# Designing a minibinder against a bacterial carrier domain-containing protein

The target is a bacterial carrier domain-containing protein, or possibly one domain of it.

Target sequence: MITRKQSLDLVIQRLGSLALELGKPALLNADESTHLFGDAAHLDSIGLVTLIADLEQDIFNQFGKRVTLADEKAMSRLTSPFRRVGLLADYMVEVVNKV

Starting binder: SKKKKIKKLQRKFIKKLRKLRKRVKKEKVYLTEEQVAFLIYINAKKMAKENGADFKEVLKSFKELGEFFKDDLIKGEGGEGDEIFLEVVYNNN

Backbone model:
Amino acid sequence: MITRKQSLDLVIQRLGSLALELGKPALLNADESTHLFGDAAHLDSIGLVTLIADLEQDIFNQFGKRVTLADEKAMSRLTSPFRRVGLLADYMVEVVNKV
Amino acid sequence: SKKKKIKKLQRKFIKKLRKLRKRVKKEKVYLTEEQVAFLIYINAKKMAKENGADFKEVLKSFKELGEFFKDDLIKGEGGEGDEIFLEVVYNNN
């Protein structure tokens, strides 16, 4: 099981790592309101899918669960979970804790 | 071997990209950068799972292939290719 705090910390920590790799220092100080993808966002599409793939690996390494964060269900939601850090963190809790 | 599995999947994905490129050019309906990125992600995840290959290694390889084809699949802002994208990604063709 994952808590919202654990989920948020994972996203922020991975964004910090990607900030260095992508040359986007604004991501070093990310919080729940940080724009990930879309309007006023810090990531391009390749950066976003890289983040998603890295988070799936992190979830497997820490919780032993193999999840898919970006599937057809995620992409058809009325509110995209990939727009902001907090939304992604909430969505990860939902996906990881599902029976 | 792991490298042999990845090369097999590369050849399969190259065939898909060539078929998509031909269709995009024929219909003159192009994809967005976002659609190409998710095409790469979804195919890498699916093919890695189906073939017992490491997803991160397959994704890395497919990202390189996508960069090679990017200029042929994306023109201008794109966005007219939503139907082609959904068909290719979610209908496995």
């Amino acid at each position: 099981m994952i808590t919202r705090k654990q989920s948020l910390d994972l996203v922020i920590q991975r964004l910090g790592s990607l900030a260095l790799e992508l040359g986007k220092p604004a991501l070093l100080n990310a919080d729940e309101s940080t724009h990930l993808f879309g309007d006023a966002a810090h990531l391009d599409s390749i950066g976003l899918v890289t983040l998603i793939a890295d988070l799936e690996q992190d979830i497997f390494n820490q919780f032993g669960k193999r999840v898919t964060l970006a599937d057809e269900k995620a992409m058809s939601r009325l509110t995209s979970p990939f727009r902001r850090v907090g939304l992604l963190a909430d969505y990860m809790v939902e996906v990881v804790n599902k029976v | 071997s792991k490298k042999k599995k990845i090369k097999k999947l590369q050849r399969k994905f190259i065939k898909k990209l060539r078929k998509l490129r031909k269709r995009v050019k024929k219909e003159k309906v192009y994809l967005t950068e976002e659609q190409v990125a998710f095409l790469i992600y979804i195919n890498a995840k699916k093919m890695a799972k189906e073939n017992g290959a490491d997803f991160k290694e397959v994704l890395k390889s497919f990202k390189e292939l996508g960069e090679f084809f990017k200029d042929d699949l994306i023109k201008g802002e794109g966005g007219e290719g939503d139907e082609i994208f959904l068909e290719v990604v979610y209908n496995n063709n």

All structures and binding effects described here are predicted by computer, and none has been measured at the bench.

## 1. G66A

With G66A in binder helix 3, predicted affinity rises sharply, and this mutant becomes the working design. The glycine has no stable target contact, and the alanine only grazes target I46. More happens on binder helix 2, where E33, E34 and V36 settle against target D44, L48 and S45, respectively. Binder K56 meanwhile loses its salt bridge to target D54. Alanine favors a helix more than glycine does, so the benefit may come from a steadier helix 3 that seats its neighbor better.

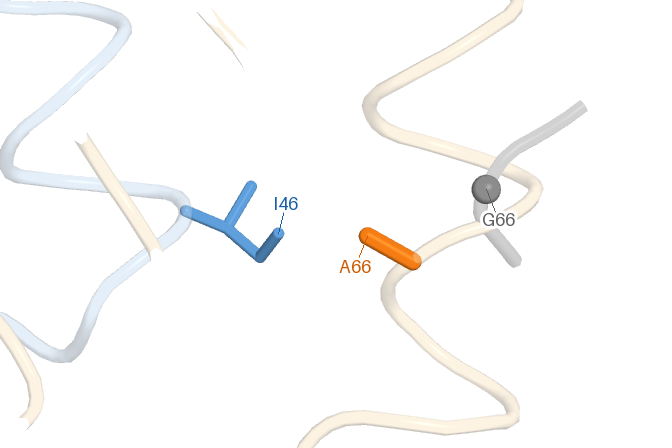
G66A beside target I46, with the old side chain in gray, the new one in orange and target residues in blue. The close-ups each come from a single predicted structure, whose polar contacts are dashed; some don't hold up in repeat predictions, and the text doesn't count them.

## 2. F38S, K56R, K63G, F68L

Combining F38S in helix 2 with K56R, K63G and F68L in helix 3 reduces predicted binding. Binder F38 nestles among target A70, A74, M75 and F82, whereas serine reaches only M75. Glycine gives up binder K63's hydrogen bond to target T50 and most of its packing, and the binder shifts position. New salt bridges from R56 to target E21 and D54 apparently cannot compensate, while binder position 68 makes no lasting contact either way.

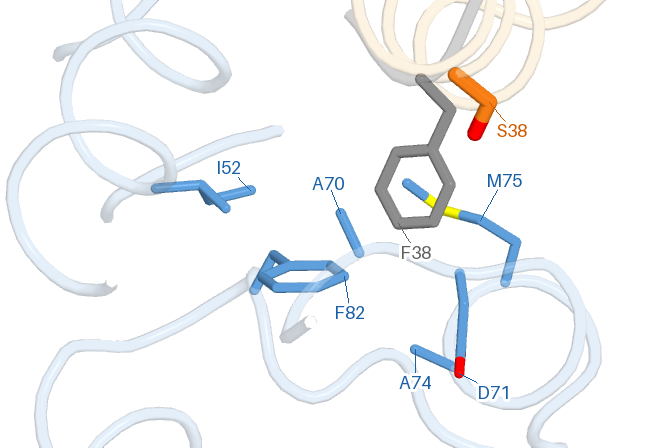
F38S with target I52, A70, D71, A74, M75 and F82.

## 3. F38L, I42M, K45A, Y90F

This mutant carries F38L, I42M and K45A in helix 2 plus Y90F in helix 4, and by the model it is far less likely to bind. It cannot be placed reliably, so only the old contacts offer clues. The substitutions remove the F38 ring and the groups that hydrogen-bond binder K45 to target T68 and binder Y90 to the backbone of target E72. Binder I42 only brushes target A70. Any of the four could contribute.

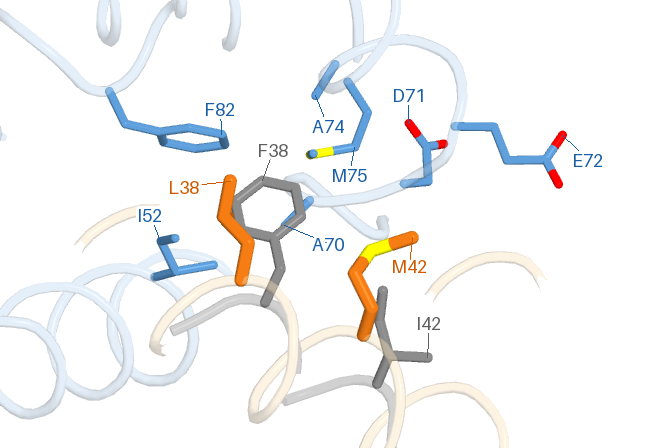
F38L and I42M near target residues including A70, A74, M75 and F82.

## 4. E33D

Predicted affinity falls steeply with E33D in helix 2. The glutamate lies against target D44 and hydrogen-bonds to the backbone of target S45. Aspartate instead touches target F37 and bonds to the S45 side chain, while binder E34, A37 and F38 each lose some packing. The charge is the same, so the likely problem is reach: a side chain one carbon shorter may pull the helix out of its seat.

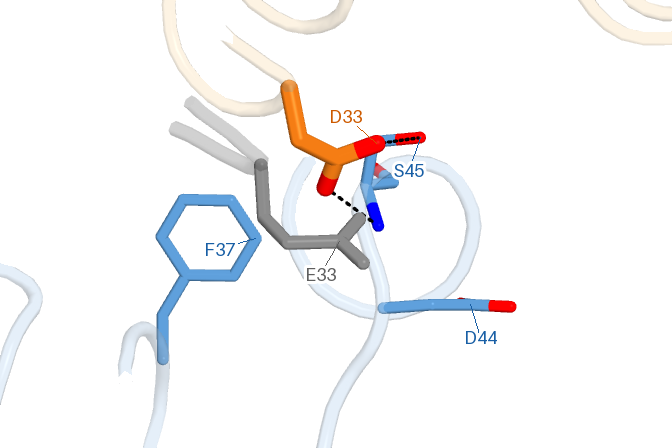
E33D with target F37, D44 and S45.

## 5. E33L

E33L, at the same position, also underperforms badly in silico, and no dependable binding geometry emerges. Leucine has no side-chain oxygen to accept a hydrogen bond from the backbone of target S45. Together with the aspartate result, this suggests that the site needs both the length and the polar tip of glutamate.

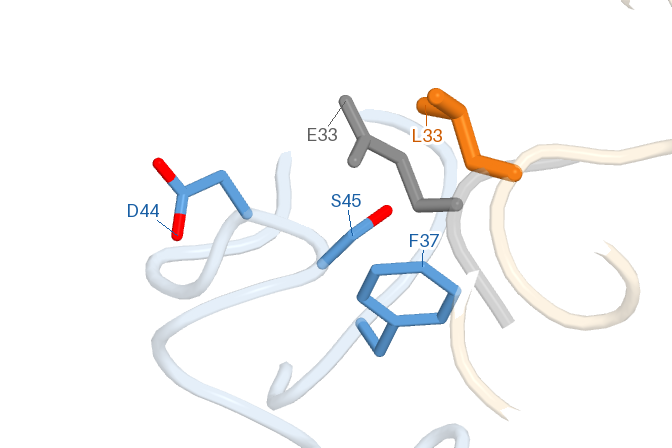
E33L alongside target F37, D44 and S45.

## 6. L86R

L86R in helix 4 improves predicted binding and joins G66A in the working design. Leucine has no persistent partner on the target, but the longer, positively charged arginine forms a salt bridge with target E72. That pairing plausibly outweighs the loss of binder Y90's hydrogen bond to the backbone of the same residue.

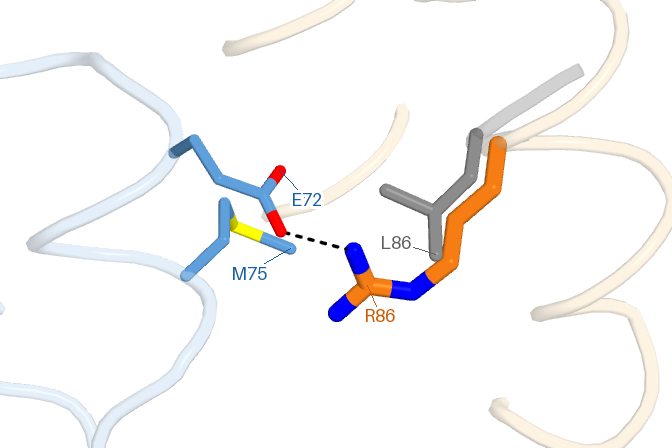
L86R with target E72 and M75.

## 7. V36I, A37R, F38S, I74L

When V36I, A37R and F38S in helix 2 accompany the loop substitution I74L, predicted affinity decreases greatly. The model finds no convincing complex. In the working design, A37 fits against target S45, L48 and V49, where arginine probably lacks room, and serine would forfeit much of F38's hydrophobic packing. The changes at binder V36 and I74, both near target S45, are milder, though their effects cannot be separated.

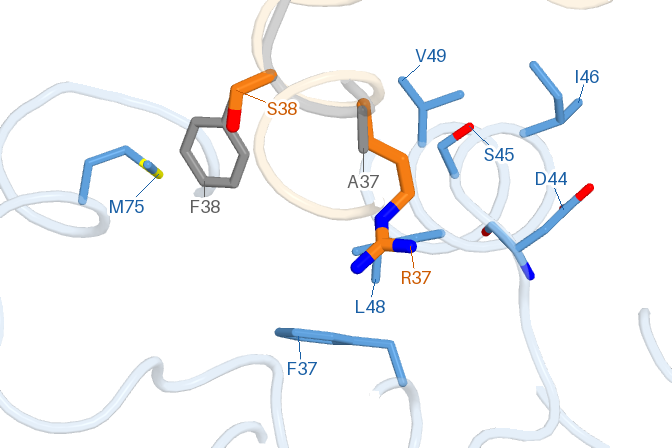
F38S and A37R, overlaid on the earlier design's pose, with target residues including S45, L48, V49 and M75.

## 8. E34Q, A37P, K56L, E77Q

E34Q and A37P in helix 2, K56L in helix 3 and E77Q in a loop leave predicted binding greatly reduced. The mutant's placement is uncertain. Proline at binder position 37 is a natural suspect, since it tends to distort helices. Glutamine could also disturb the site where binder E34 rests on target F37, L48 and M75 and hydrogen-bonds to target S80. Binder K56 and E77 have little contact to lose.

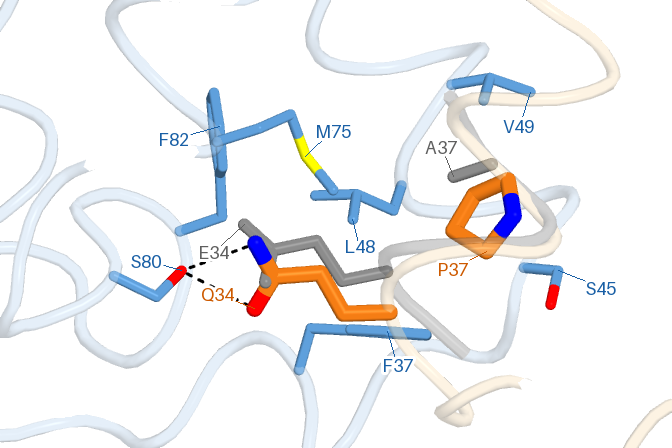
E34Q and A37P near target residues including F37, S45, L48 and S80.

## 9. E34D

E34D alone makes the design much less likely to bind, by the model. Aspartate trades glutamate's packing and its bond to target S80 for a hydrogen bond to target S45. Nearby in helix 2, binder E33 and V36 lose their hold on the target's D44 and S45 region. As at binder position 33, side-chain length appears to matter even when charge is preserved.

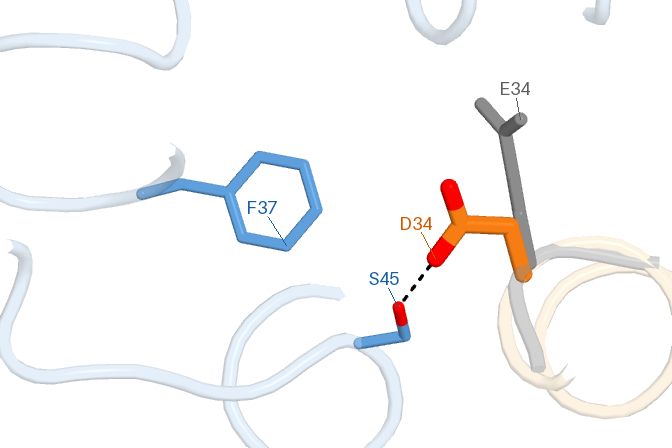
E34D with target F37 and S45, the old binder superimposed on the new pose.

## 10. K70E

Reversing a charge in helix 3 with K70E lowers predicted affinity. The lysine's salt bridge to target D44 gives way to two negative charges close together. The new glutamate does hydrogen-bond to target S45, but binder E33 loses its own bond to that residue's backbone. Both repulsion and competition with E33 may be involved.

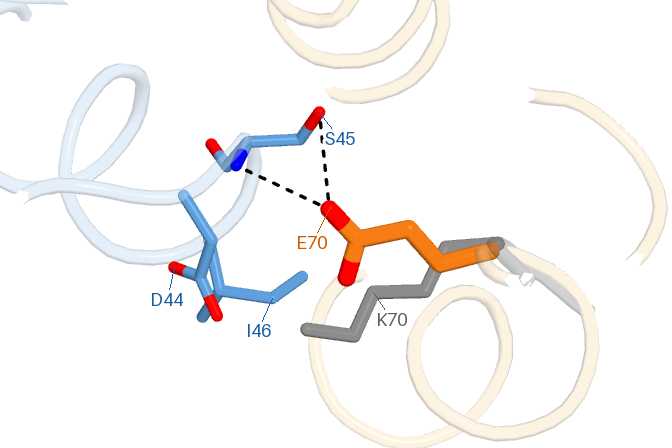
K70E with target D44, S45 and I46.

## 11. E77N

Predicted binding is essentially unchanged by the loop substitution E77N, so the working design keeps its glutamate. Neither side chain engages the target consistently, which fits the neutral result.

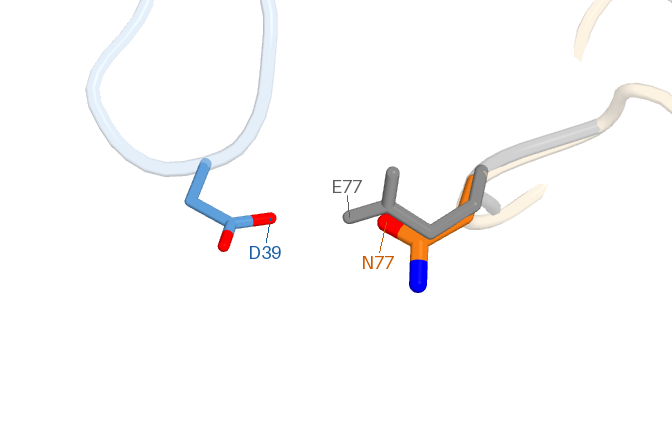
E77N and target D39.

## 12. A37V, F38I, E67R, R86K

A mutant with A37V and F38I in helix 2, E67R in helix 3 and R86K in helix 4 underperforms in silico. Isoleucine keeps contact with target M75 but misses target A70, A74 and F82, and valine gains target F37 and M75 at the expense of V49. Lysine fails to maintain the salt bridge to target E72, and binder E34 loses its bond to target S80. E67R removes a negative charge near target D44, but any benefit seems to be outweighed.

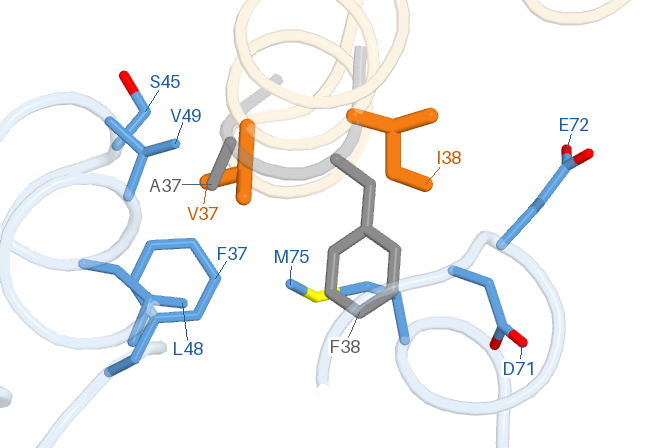
F38I and A37V with target residues including F37, L48, E72 and M75.

## 13. I40Y

I40Y in helix 2 causes a large fall in predicted affinity. The isoleucine sits against target V49, a good match between compact hydrophobic groups. With tyrosine the model settles on no clear arrangement, perhaps because the ring is too bulky for the space.

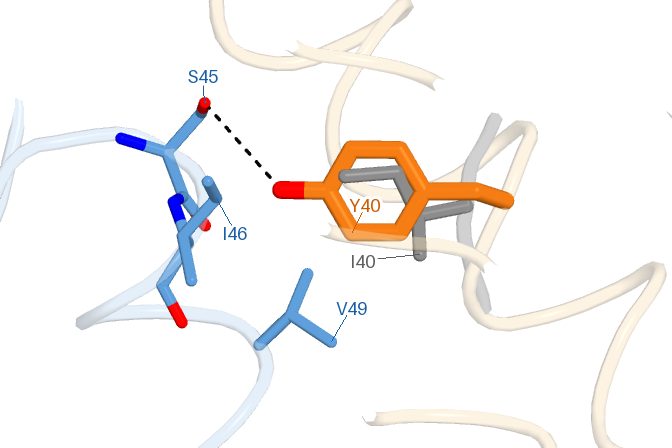
I40Y with target S45, I46 and V49.

## 14. E33N, F38L, L59Y, K63H

Pairing E33N and F38L in helix 2 with L59Y and K63H in helix 3 strongly reduces predicted binding. There is no trustworthy complex to inspect. Binder E33 has already proved sensitive, the F38 ring is gone again, and histidine may not match K63's reach across target I46 and V49 to T50. Tyrosine also adds bulk where binder L59 skims target V49 and A53. No single cause stands out.

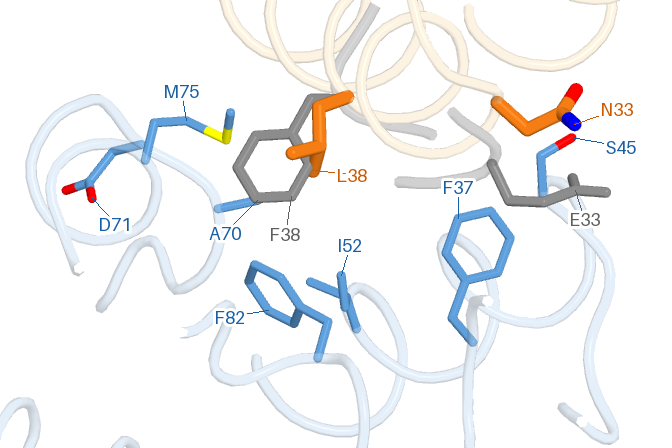
F38L and E33N near target residues including S45, A70, M75 and F82.

## 15. E77D

The loop mutant E77D performs about as well in silico as the working design and is not kept. Unlike the glutamate it replaces, aspartate stays near the negatively charged target D39. The lack of a clear penalty suggests that this encounter is peripheral.

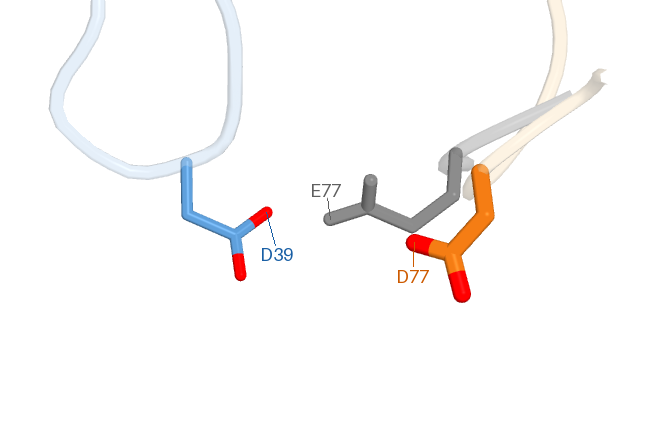
E77D and target D39.

## 16. E34V, V36W, F38W, K70F

With E34V, V36W and F38W in helix 2 and K70F in helix 3, predicted affinity decreases drastically. The binder has no well-defined position on the target. Valine cannot make E34's hydrogen bond to target S80, and phenylalanine cannot make K70's salt bridge to target D44. The tryptophans may also crowd the surfaces around target S45 and M75.

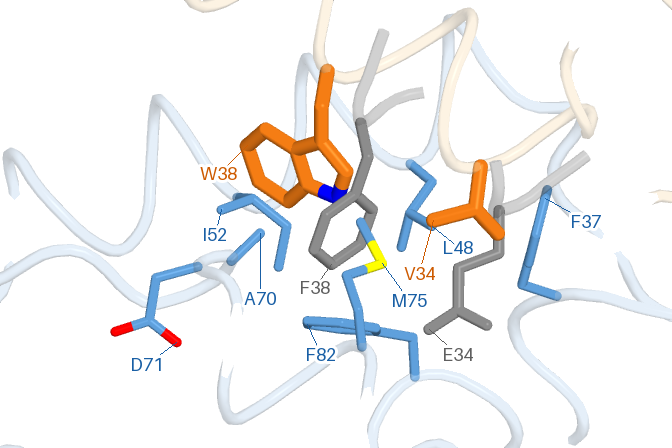
F38W and E34V with target residues including F37, L48, M75 and F82.

## 17. V29N, A53L, K56M, E67A

The loop substitutions V29N and A53L, together with K56M and E67A in helix 3, increase predicted affinity, and all four are kept. Binder K56 only grazes target Q57, whereas methionine makes a hydrophobic contact with target A53. E67A removes a negative charge near target D44 but gives up most of its packing on target I46, which binder K70 now contacts. Binder Y41 also gains target T68. Binder positions 29 and 53 have no stable contacts before or after. Better packing and less repulsion are plausible explanations, but no substitution can be credited alone.

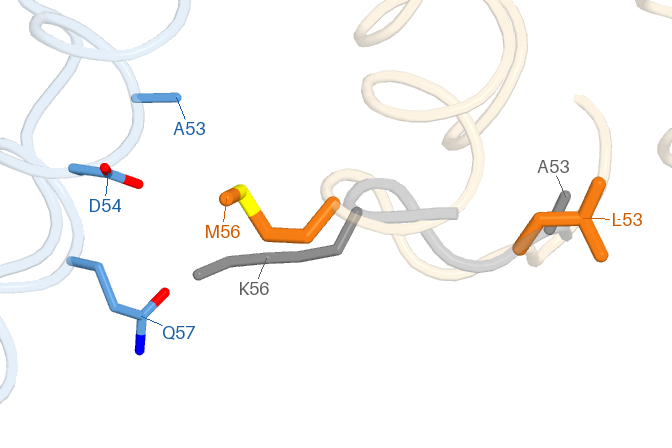
Binder K56M and A53L with target A53, D54 and Q57.

## The resulting design and what the target favors

The best design carries V29N, A53L, K56M, G66A, E67A and L86R. It far outperforms the starting binder in silico, and its interface is confidently predicted.

Final binder: SKKKKIKKLQRKFIKKLRKLRKRVKKEKNYLTEEQVAFLIYINAKKMAKENGLDFMEVLKSFKELAAFFKDDLIKGEGGEGDEIFREVVYNNN

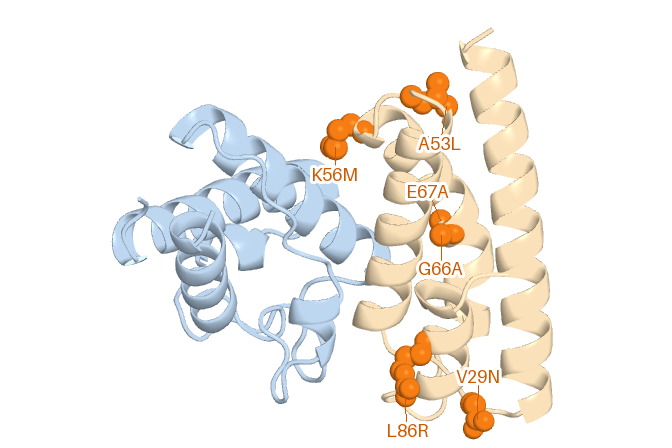
The whole final complex, with the target in pale blue, the binder in pale orange and side chains that differ from the start as orange spheres.

The predictions favor an interface built on binder helix 2. The clearest evidence supports glutamate at positions 33 and 34, long enough to reach the target's S45 backbone and S80, and isoleucine over tyrosine at 40, against target V49. A small residue at binder position 37 and phenylalanine at 38, in the hydrophobic patch around target M75 and F82, also look preferred, although both are changed only in combinations. Binder Y41 and K45 pair with target E56, with the tyrosine also covering target V49 and I52.

In helix 3, the model favors alanine over glycine at 66 and a positive charge at 70, facing target D44. Binder K63 bonds to target T50, and a hydrophobic residue at 56 and a neutral one at 67 belong to a favorable combination. In helix 4, binder F85 and Y90 rest on target M75 and E72. Arginine is favored over leucine at binder position 86, although its salt bridge is not among the final complex's contacts. Loop position 77 tolerates both replacements tried.

The predictions argue against shortening either key glutamate, placing acid beside target D44 at binder position 70, and putting bulky residues or, probably, proline into the closely packed face of helix 2.